The binder covers a largely helical surface of a bacterial TIGR00725 family protein, where alanines, leucines and tyrosines lie beside an aspartate and lysine-bearing loops.

Target sequence: MKKKIIAVIGGSIVDKDIYDAAYQAGSIIAKKGYILVCGGLSGVMEAAAKGAYEHGGITIGILPGTDPKDANPFISIPIVTGMSTARNAIIARTCDIAIVINGKYGTLTEIAYCLDFGKKVFGYKTHKVKGIIRITDISELEKYL

Starting binder sequence: MTLRELAKKPEFTEDEVVYLLKAYARVDLALFANPGDPDIRELYDLLKEAFQRHFPDEPGFFQ

Co-folded model of the target and the binder:
Amino acid sequence: MKKKIIAVIGGSIVDKDIYDAAYQAGSIIAKKGYILVCGGLSGVMEAAAKGAYEHGGITIGILPGTDPKDANPFISIPIVTGMSTARNAIIARTCDIAIVINGKYGTLTEIAYCLDFGKKVFGYKTHKVKGIIRITDISELEKYL
Amino acid sequence: MTLRELAKKPEFTEDEVVYLLKAYARVDLALFANPGDPDIRELYDLLKEAFQRHFPDEPGFFQ
Repeated sequence: MKKKIIAVIGGSIVDKDIYDAAYQAGSIIAKKGYILVCGGLSGVMEAAAKGAYEHGGITIGILPGTDPKDANPFISIPIVTGMSTARNAIIARTCDIAIVINGKYGTLTEIAYCLDFGKKVFGYKTHKVKGIIRITDISELEKYL
Repeated sequence: MTLRELAKKPEFTEDEVVYLLKAYARVDLALFANPGDPDIRELYDLLKEAFQRHFPDEPGFFQ
């Protein structure tokens, strides 16, 4: 009875379309009974955490700093690290599957760790990198997760 | 070809991009463990420059 831990990766600044996609992804994760893990901050991380939290899911935020109050309001379990970007190694090692939603150069660090650790990565409107399974509609996660 | 030589190429194949990304993750973690090491920092900067060339979106700082 292993619960899956799903990482949601994405940028801190998002438009409404990307926000809604991240929220939908978080909702799907929670409805499947899975645990959401993310960087715990704003943008995609916050939208996905909100979608999961509002649908009864457990939301883990692996924070780059040392203050748990830096977590967005929808993180139920904030974990501080003080590791800056290196905390992404924790996210990538912890998750069973990662979902990248949009994202700019900054999300490459998380993608890099996930690929290095051999994790399955789904990408929605993000960088074209070999090994990422591209999806065009977040609802596709219903069948992949 | 060494990692340094590869990272200096003007263009990358899909396989080379994946290889460089995996190397970047390892270098990022090594820099965290050794923040004052000039050789690790130089390699980190070289990889960032390579990704700026390949991914023309605005480079983000660490989250």

The starting design, a 63-residue minibinder, lays helix 2 across target A112, Y113 and D116, and helix 3 against target Y105 and L108. Residues numbered above 63 are always the target's. Each design modifies the best one so far, called the template. All structures and effects on binding are computed predictions, not measurements.

## Design 1

Changing L to F at position 29 and K to E at position 48 is predicted to improve binding. In helix 2, F29 keeps leucine's contacts with target Y113 and also reaches A89. In helix 3, E48 trades packing on target Y105 for a backbone hydrogen bond. The binder also shifts, bringing its terminal loop against target K104, T126 and H127, so the cause is unclear. This becomes the template.

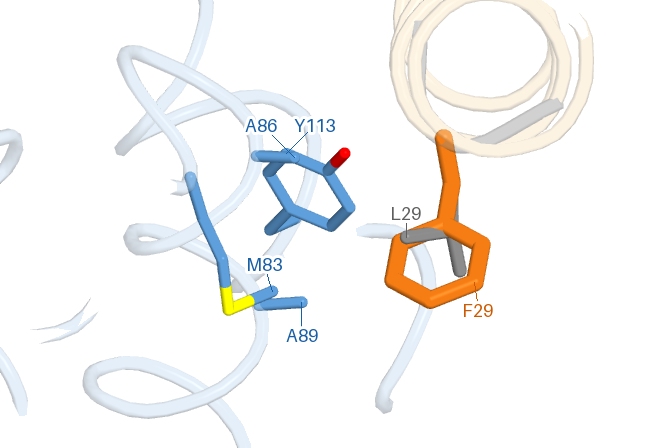
L to F at position 29 near target A89 and Y113, with the old side chain gray, the new orange and target residues blue. Each close-up shows one of several predicted models, with close polar atoms joined by dashes; the discussion ignores those that don't recur across predictions.

## Design 2

F to M at position 29, H to Y at 54 and F to L at 62 are together predicted to improve binding. M29 still holds target Y113 but meets A86 instead of A89. Y54 grazes target K128, while L62 leaves T126 to brush G103 and H127. Binder D28 gains contacts with target T85 and A86, which may contribute. All three changes carry forward.

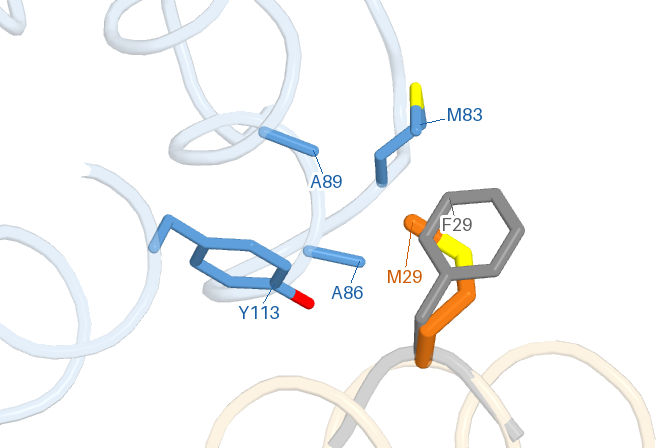
F to M at position 29, with target A86, A89 and Y113.

## Design 3

K to D at position 22 with Y to Q at 24 is predicted to impair binding severely. In the template, K22 rests on target L115 and D116, and Y24 on L108 and T109. The variant cannot be placed reliably, but aspartate may repel D116, and glutamine offers less hydrophobic surface.

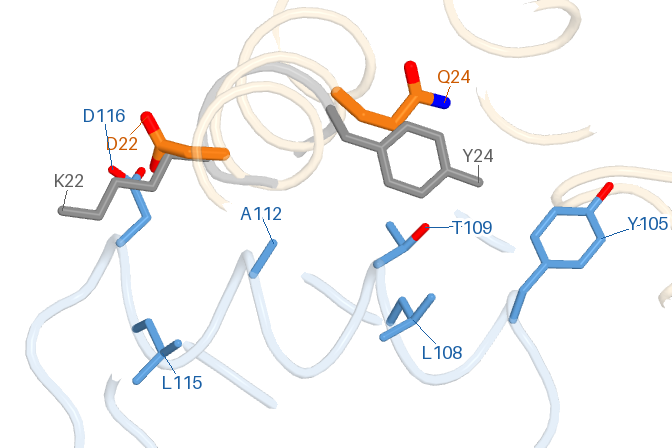
K to D at position 22 and Y to Q at 24, with target L108 and D116.

## Design 4

K to H at position 22, A to M at 25 and D to N at 57 are predicted to impair binding greatly. No dependable pose emerges. Binder A25 normally sits against target A112 and Y113, where methionine may not fit, although the other changes could also matter.

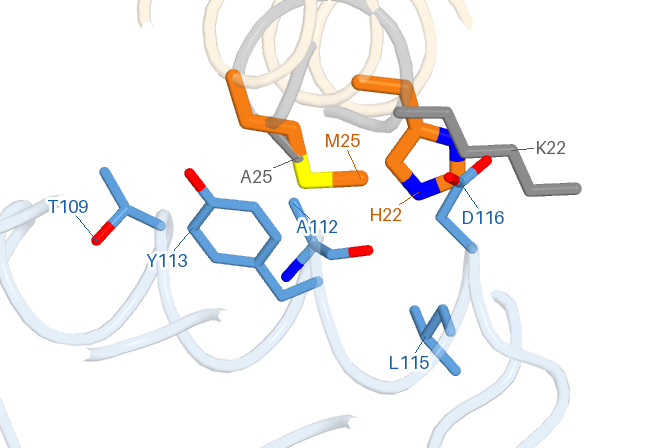
A to M at position 25 and K to H at 22, beside target A112, Y113 and D116.

## Design 5

With L to G at position 21, Y to W at 24 and F to L at 32, predicted binding is sharply impaired. The original helix 2 residues cover target A112 and V129, L108 and T109, and M83 and A86, respectively. The new arrangement is uncertain, but glycine removes a packing side chain and may loosen the helix.

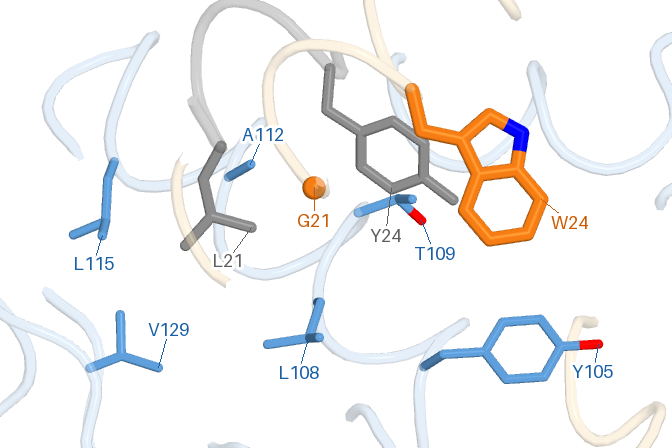
Y to W at position 24 and L to G at 21, near target L108, A112 and V129.

## Design 6

Changing E to D at position 14 and Y to R at 44 is predicted to impair binding. D14 still meets target K130, but R44 loses tyrosine's light contact with target T85 and T109. Binder Q52 also leaves target Y105, suggesting that helix 3 sits less snugly.

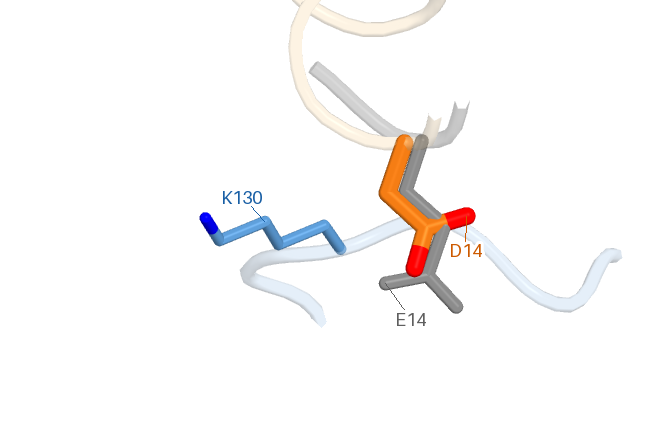
E to D at position 14, beside target K130.

## Design 7

K to L at position 22, R to K at 26 and D to T at 57 are predicted to impair binding strongly. Yet L22 still covers target L115 and D116, K26 keeps the D116 salt bridge, and T57 merely brushes Y105 instead of K104. These contacts do not explain the loss.

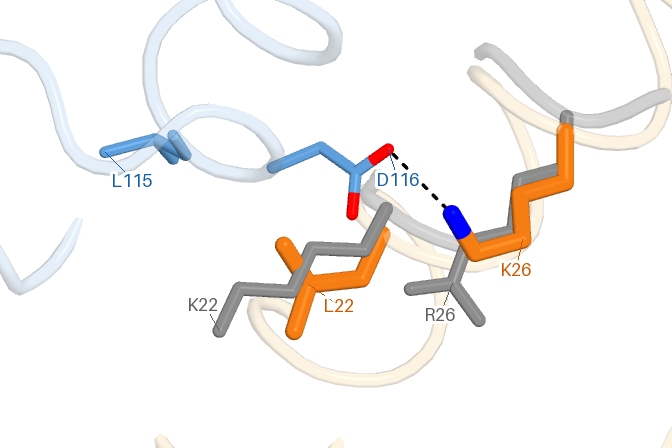
K to L at position 22 and R to K at 26, with target L115 and D116.

## Design 8

This design combines E to F at position 14, A to E at 25, D to S at 57 and P to I at 59, and is predicted to impair binding severely. Its contacts are unresolved. Glutamate may force bulk and charge into alanine's space against target A112 and Y113, though the other changes disturb partners of target K130 and K104.

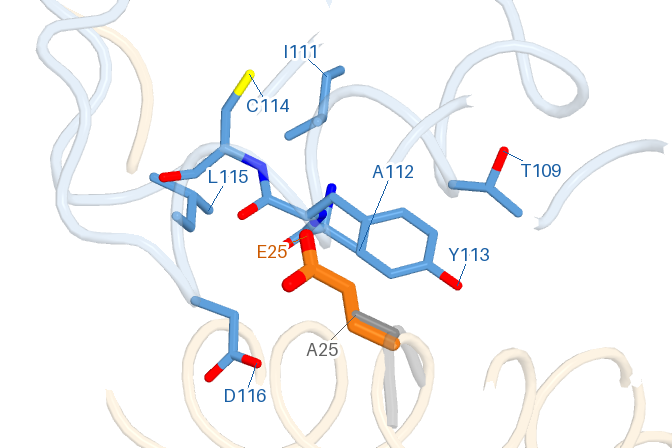
A to E at position 25, overlaid on the template's pose near target A112 and Y113.

## Design 9

E to S at position 14, D to S at 15 and M to L at 29 greatly impair predicted binding. S14 still touches target K130, but S15 offers it a hydrogen bond in place of a salt bridge. L29 keeps its backbone bond to target Y113 while losing packing on A86 and Y113. Either loss could matter.

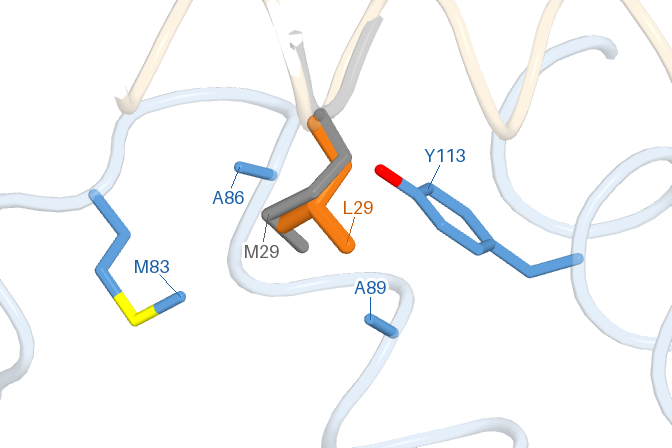
M to L at position 29, with target A86 and Y113.

## Design 10

Together, L to Q at position 21, Y to H at 24, F to H at 32 and F to N at 51 are predicted to impair binding heavily. More polar groups replace side chains covering target M83, L108, A112 and their neighbors. No reliable placement results, plausibly because so much hydrophobic contact disappears.

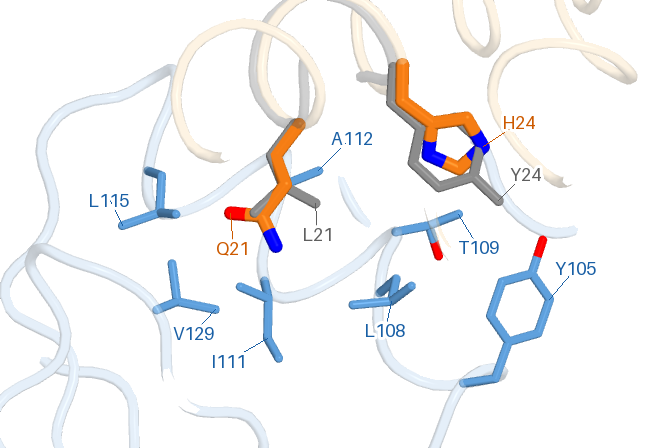
L to Q at position 21 and Y to H at 24, overlaid on the template's pose near target L108 and A112.

## Design 11

R to L at position 26 with L to F at 62 is predicted to impair binding sharply. The pose is uncertain, but leucine cannot replace arginine's salt bridge to target D116. That seems the likelier cause, since L62 only grazes the target and earlier templates accommodate F62.

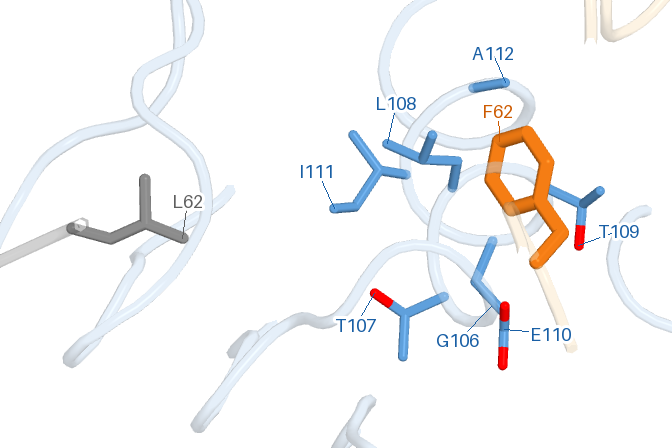
L to F at position 62, overlaid on the template's pose near target T107 and L108.

## Design 12

For M to R at position 29 and F to Y at 51, the prediction is severely impaired binding. The binder finds no convincing position. Arginine brings charge where methionine covers target A86 and Y113, and tyrosine adds a hydroxyl near target Y105 and L108. Both groups may be costly to bury.

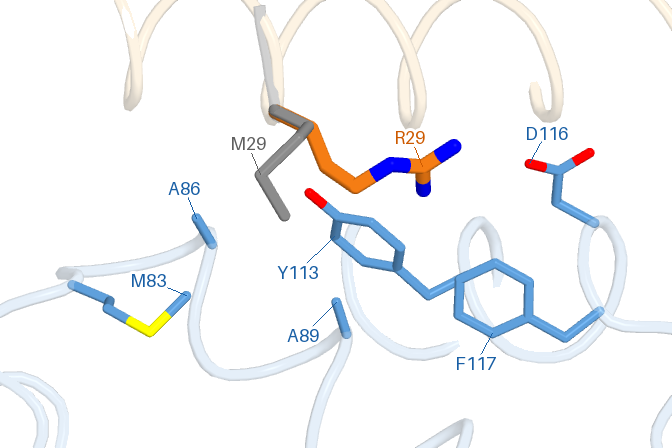
M to R at position 29, overlaid on the template's pose near target A86 and Y113.

## Design 13

Changing Y to S at position 24 and F to S at 55 is predicted to impair binding greatly. S24 leaves target L108 and T109 and only skims A112. S55 hydrogen bonds to target H127 but gives up packing on L108, H127 and V129, while binder M29 loses target A86. The new polar bond apparently cannot compensate for the missing rings.

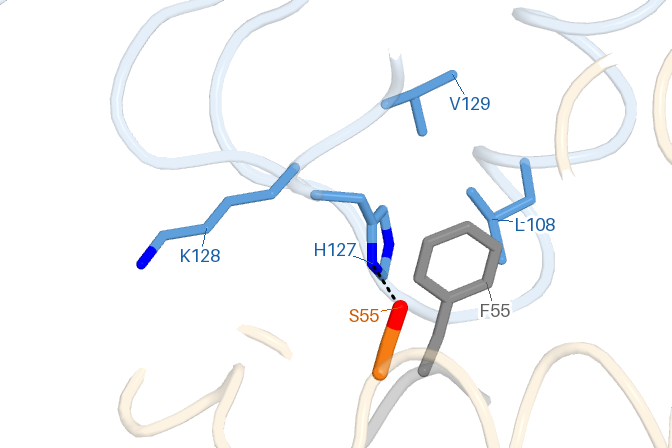
F to S at position 55, with target L108, H127 and V129.

## Design 14

E to K at position 14, K to R at 22, F to Q at 51 and L to I at 62 are predicted to impair binding strongly. Without a trustworthy pose, explanations are tentative: K14 may repel target K130, and Q51 probably covers target Y105 and L108 less well than phenylalanine.

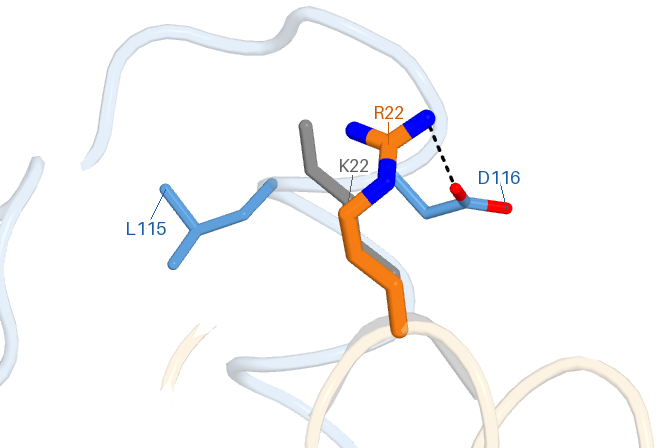
K to R at position 22, beside target L115 and D116.

## Design 15

Y to E at position 19, M to F at 29, Q to V at 52 and P to A at 56 are predicted to improve binding over design 2, still the template. F29 adds target A89 to methionine's contacts with A86 and Y113. Positions 19 and 56 make no lasting contact before or after, and V52 touches target Y105 less than glutamine does.

Elsewhere, binder E58 bonds to the backbone of target K128 and binder F61 settles on L108 and H127, while binder D28 loses its gains from design 2. Broader aromatic packing may explain the benefit, but no change is isolated. This becomes the template.

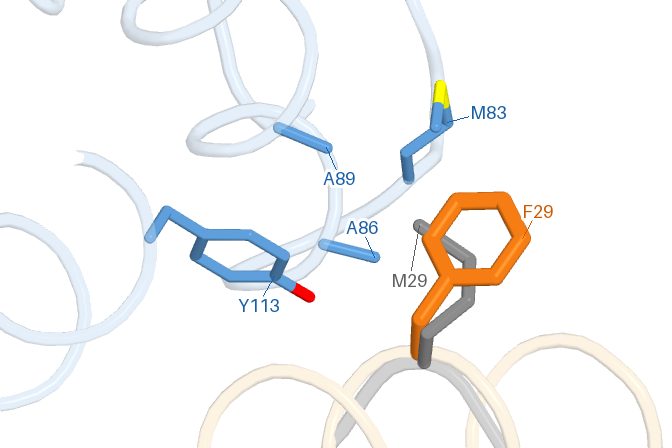
M to F at position 29, with target A86, A89 and Y113.

## Design 16

Combining V to Y at position 18, E to F at 48, F to L at 51 and E to N at 58 is predicted to impair binding. Y18 adds contact with target L115, but F48 loses the hydrogen bond to Y105, L51 scarcely reaches L108, and N58 releases H127 and K128. These losses appear to outweigh the added packing.

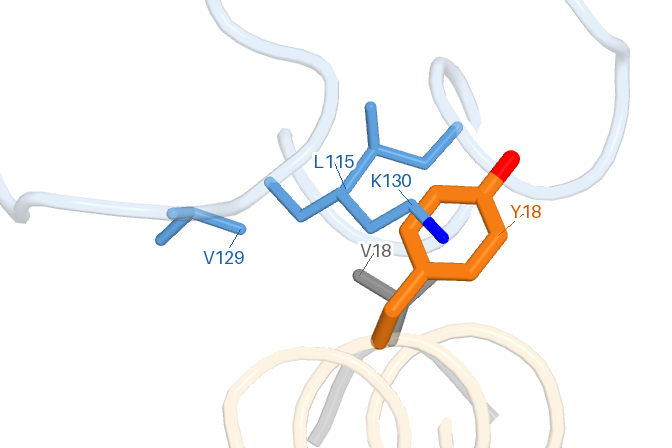
V to Y at position 18, near target L115 and K130.

## Design 17

E to I at position 14, E to D at 48 and F to Y at 61 are predicted to impair binding severely. The variant's placement is unclear. Shorter D48 may miss the hydrogen bond to target Y105, and a hydroxyl may fit poorly where F61 nestles among target Y105, L108 and H127.

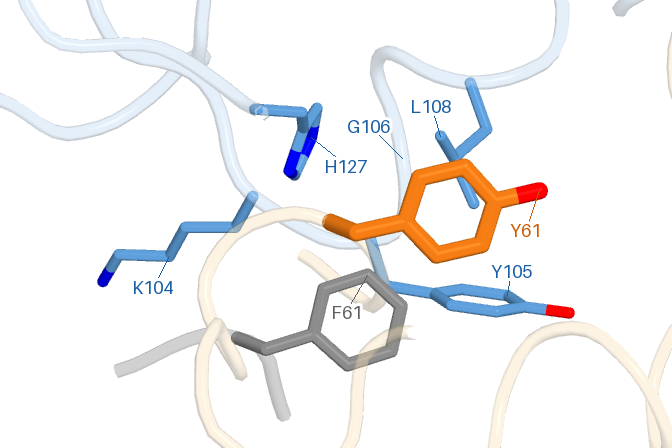
F to Y at position 61, overlaid on the template's pose near target Y105, L108 and H127.

## What the target wants

Design 15 is the best overall, with predicted binding far better than the starting binder's. It carries the new residues E19, F29, E48, V52, Y54, A56 and L62.

Final binder sequence: MTLRELAKKPEFTEDEVVELLKAYARVDFALFANPGDPDIRELYDLLEEAFVRYFADEPGFLQ

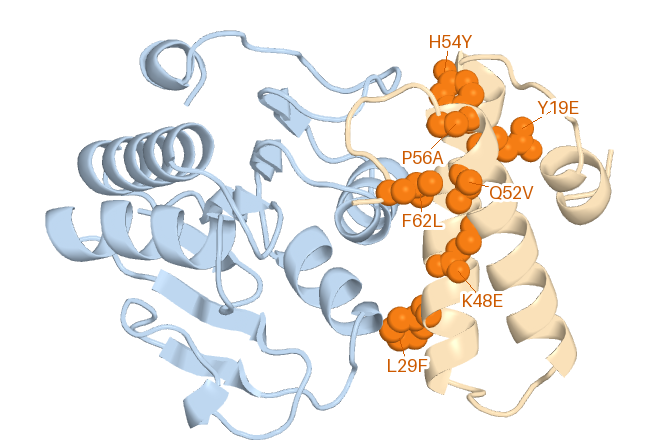
The final complex, with the target pale blue, the binder pale orange and side chains that differ from the start as orange spheres.

The predictions favor a hydrophobic face on binder helix 2: L21 and Y24 over target V129, A112 and L108, small A25 against A112 and Y113, and F32 on M83 and A86. Position 29 suits phenylalanine or methionine, each present in an improved design. Binder F51, F55 and F61 gather around target L108.

Around this core, the favored polar pairs are binder D15 with target K130, R26 with D116, D28 with T85 and Y113, E48 with Y105, and E58 with H127 and K128, with binder K22 lying against L115 and D116. The predictions disfavor designs that enlarge position 25, make the hydrophobic residues smaller or more polar, or remove these charged partners. Because every design combines changes, each single-position preference remains an inference.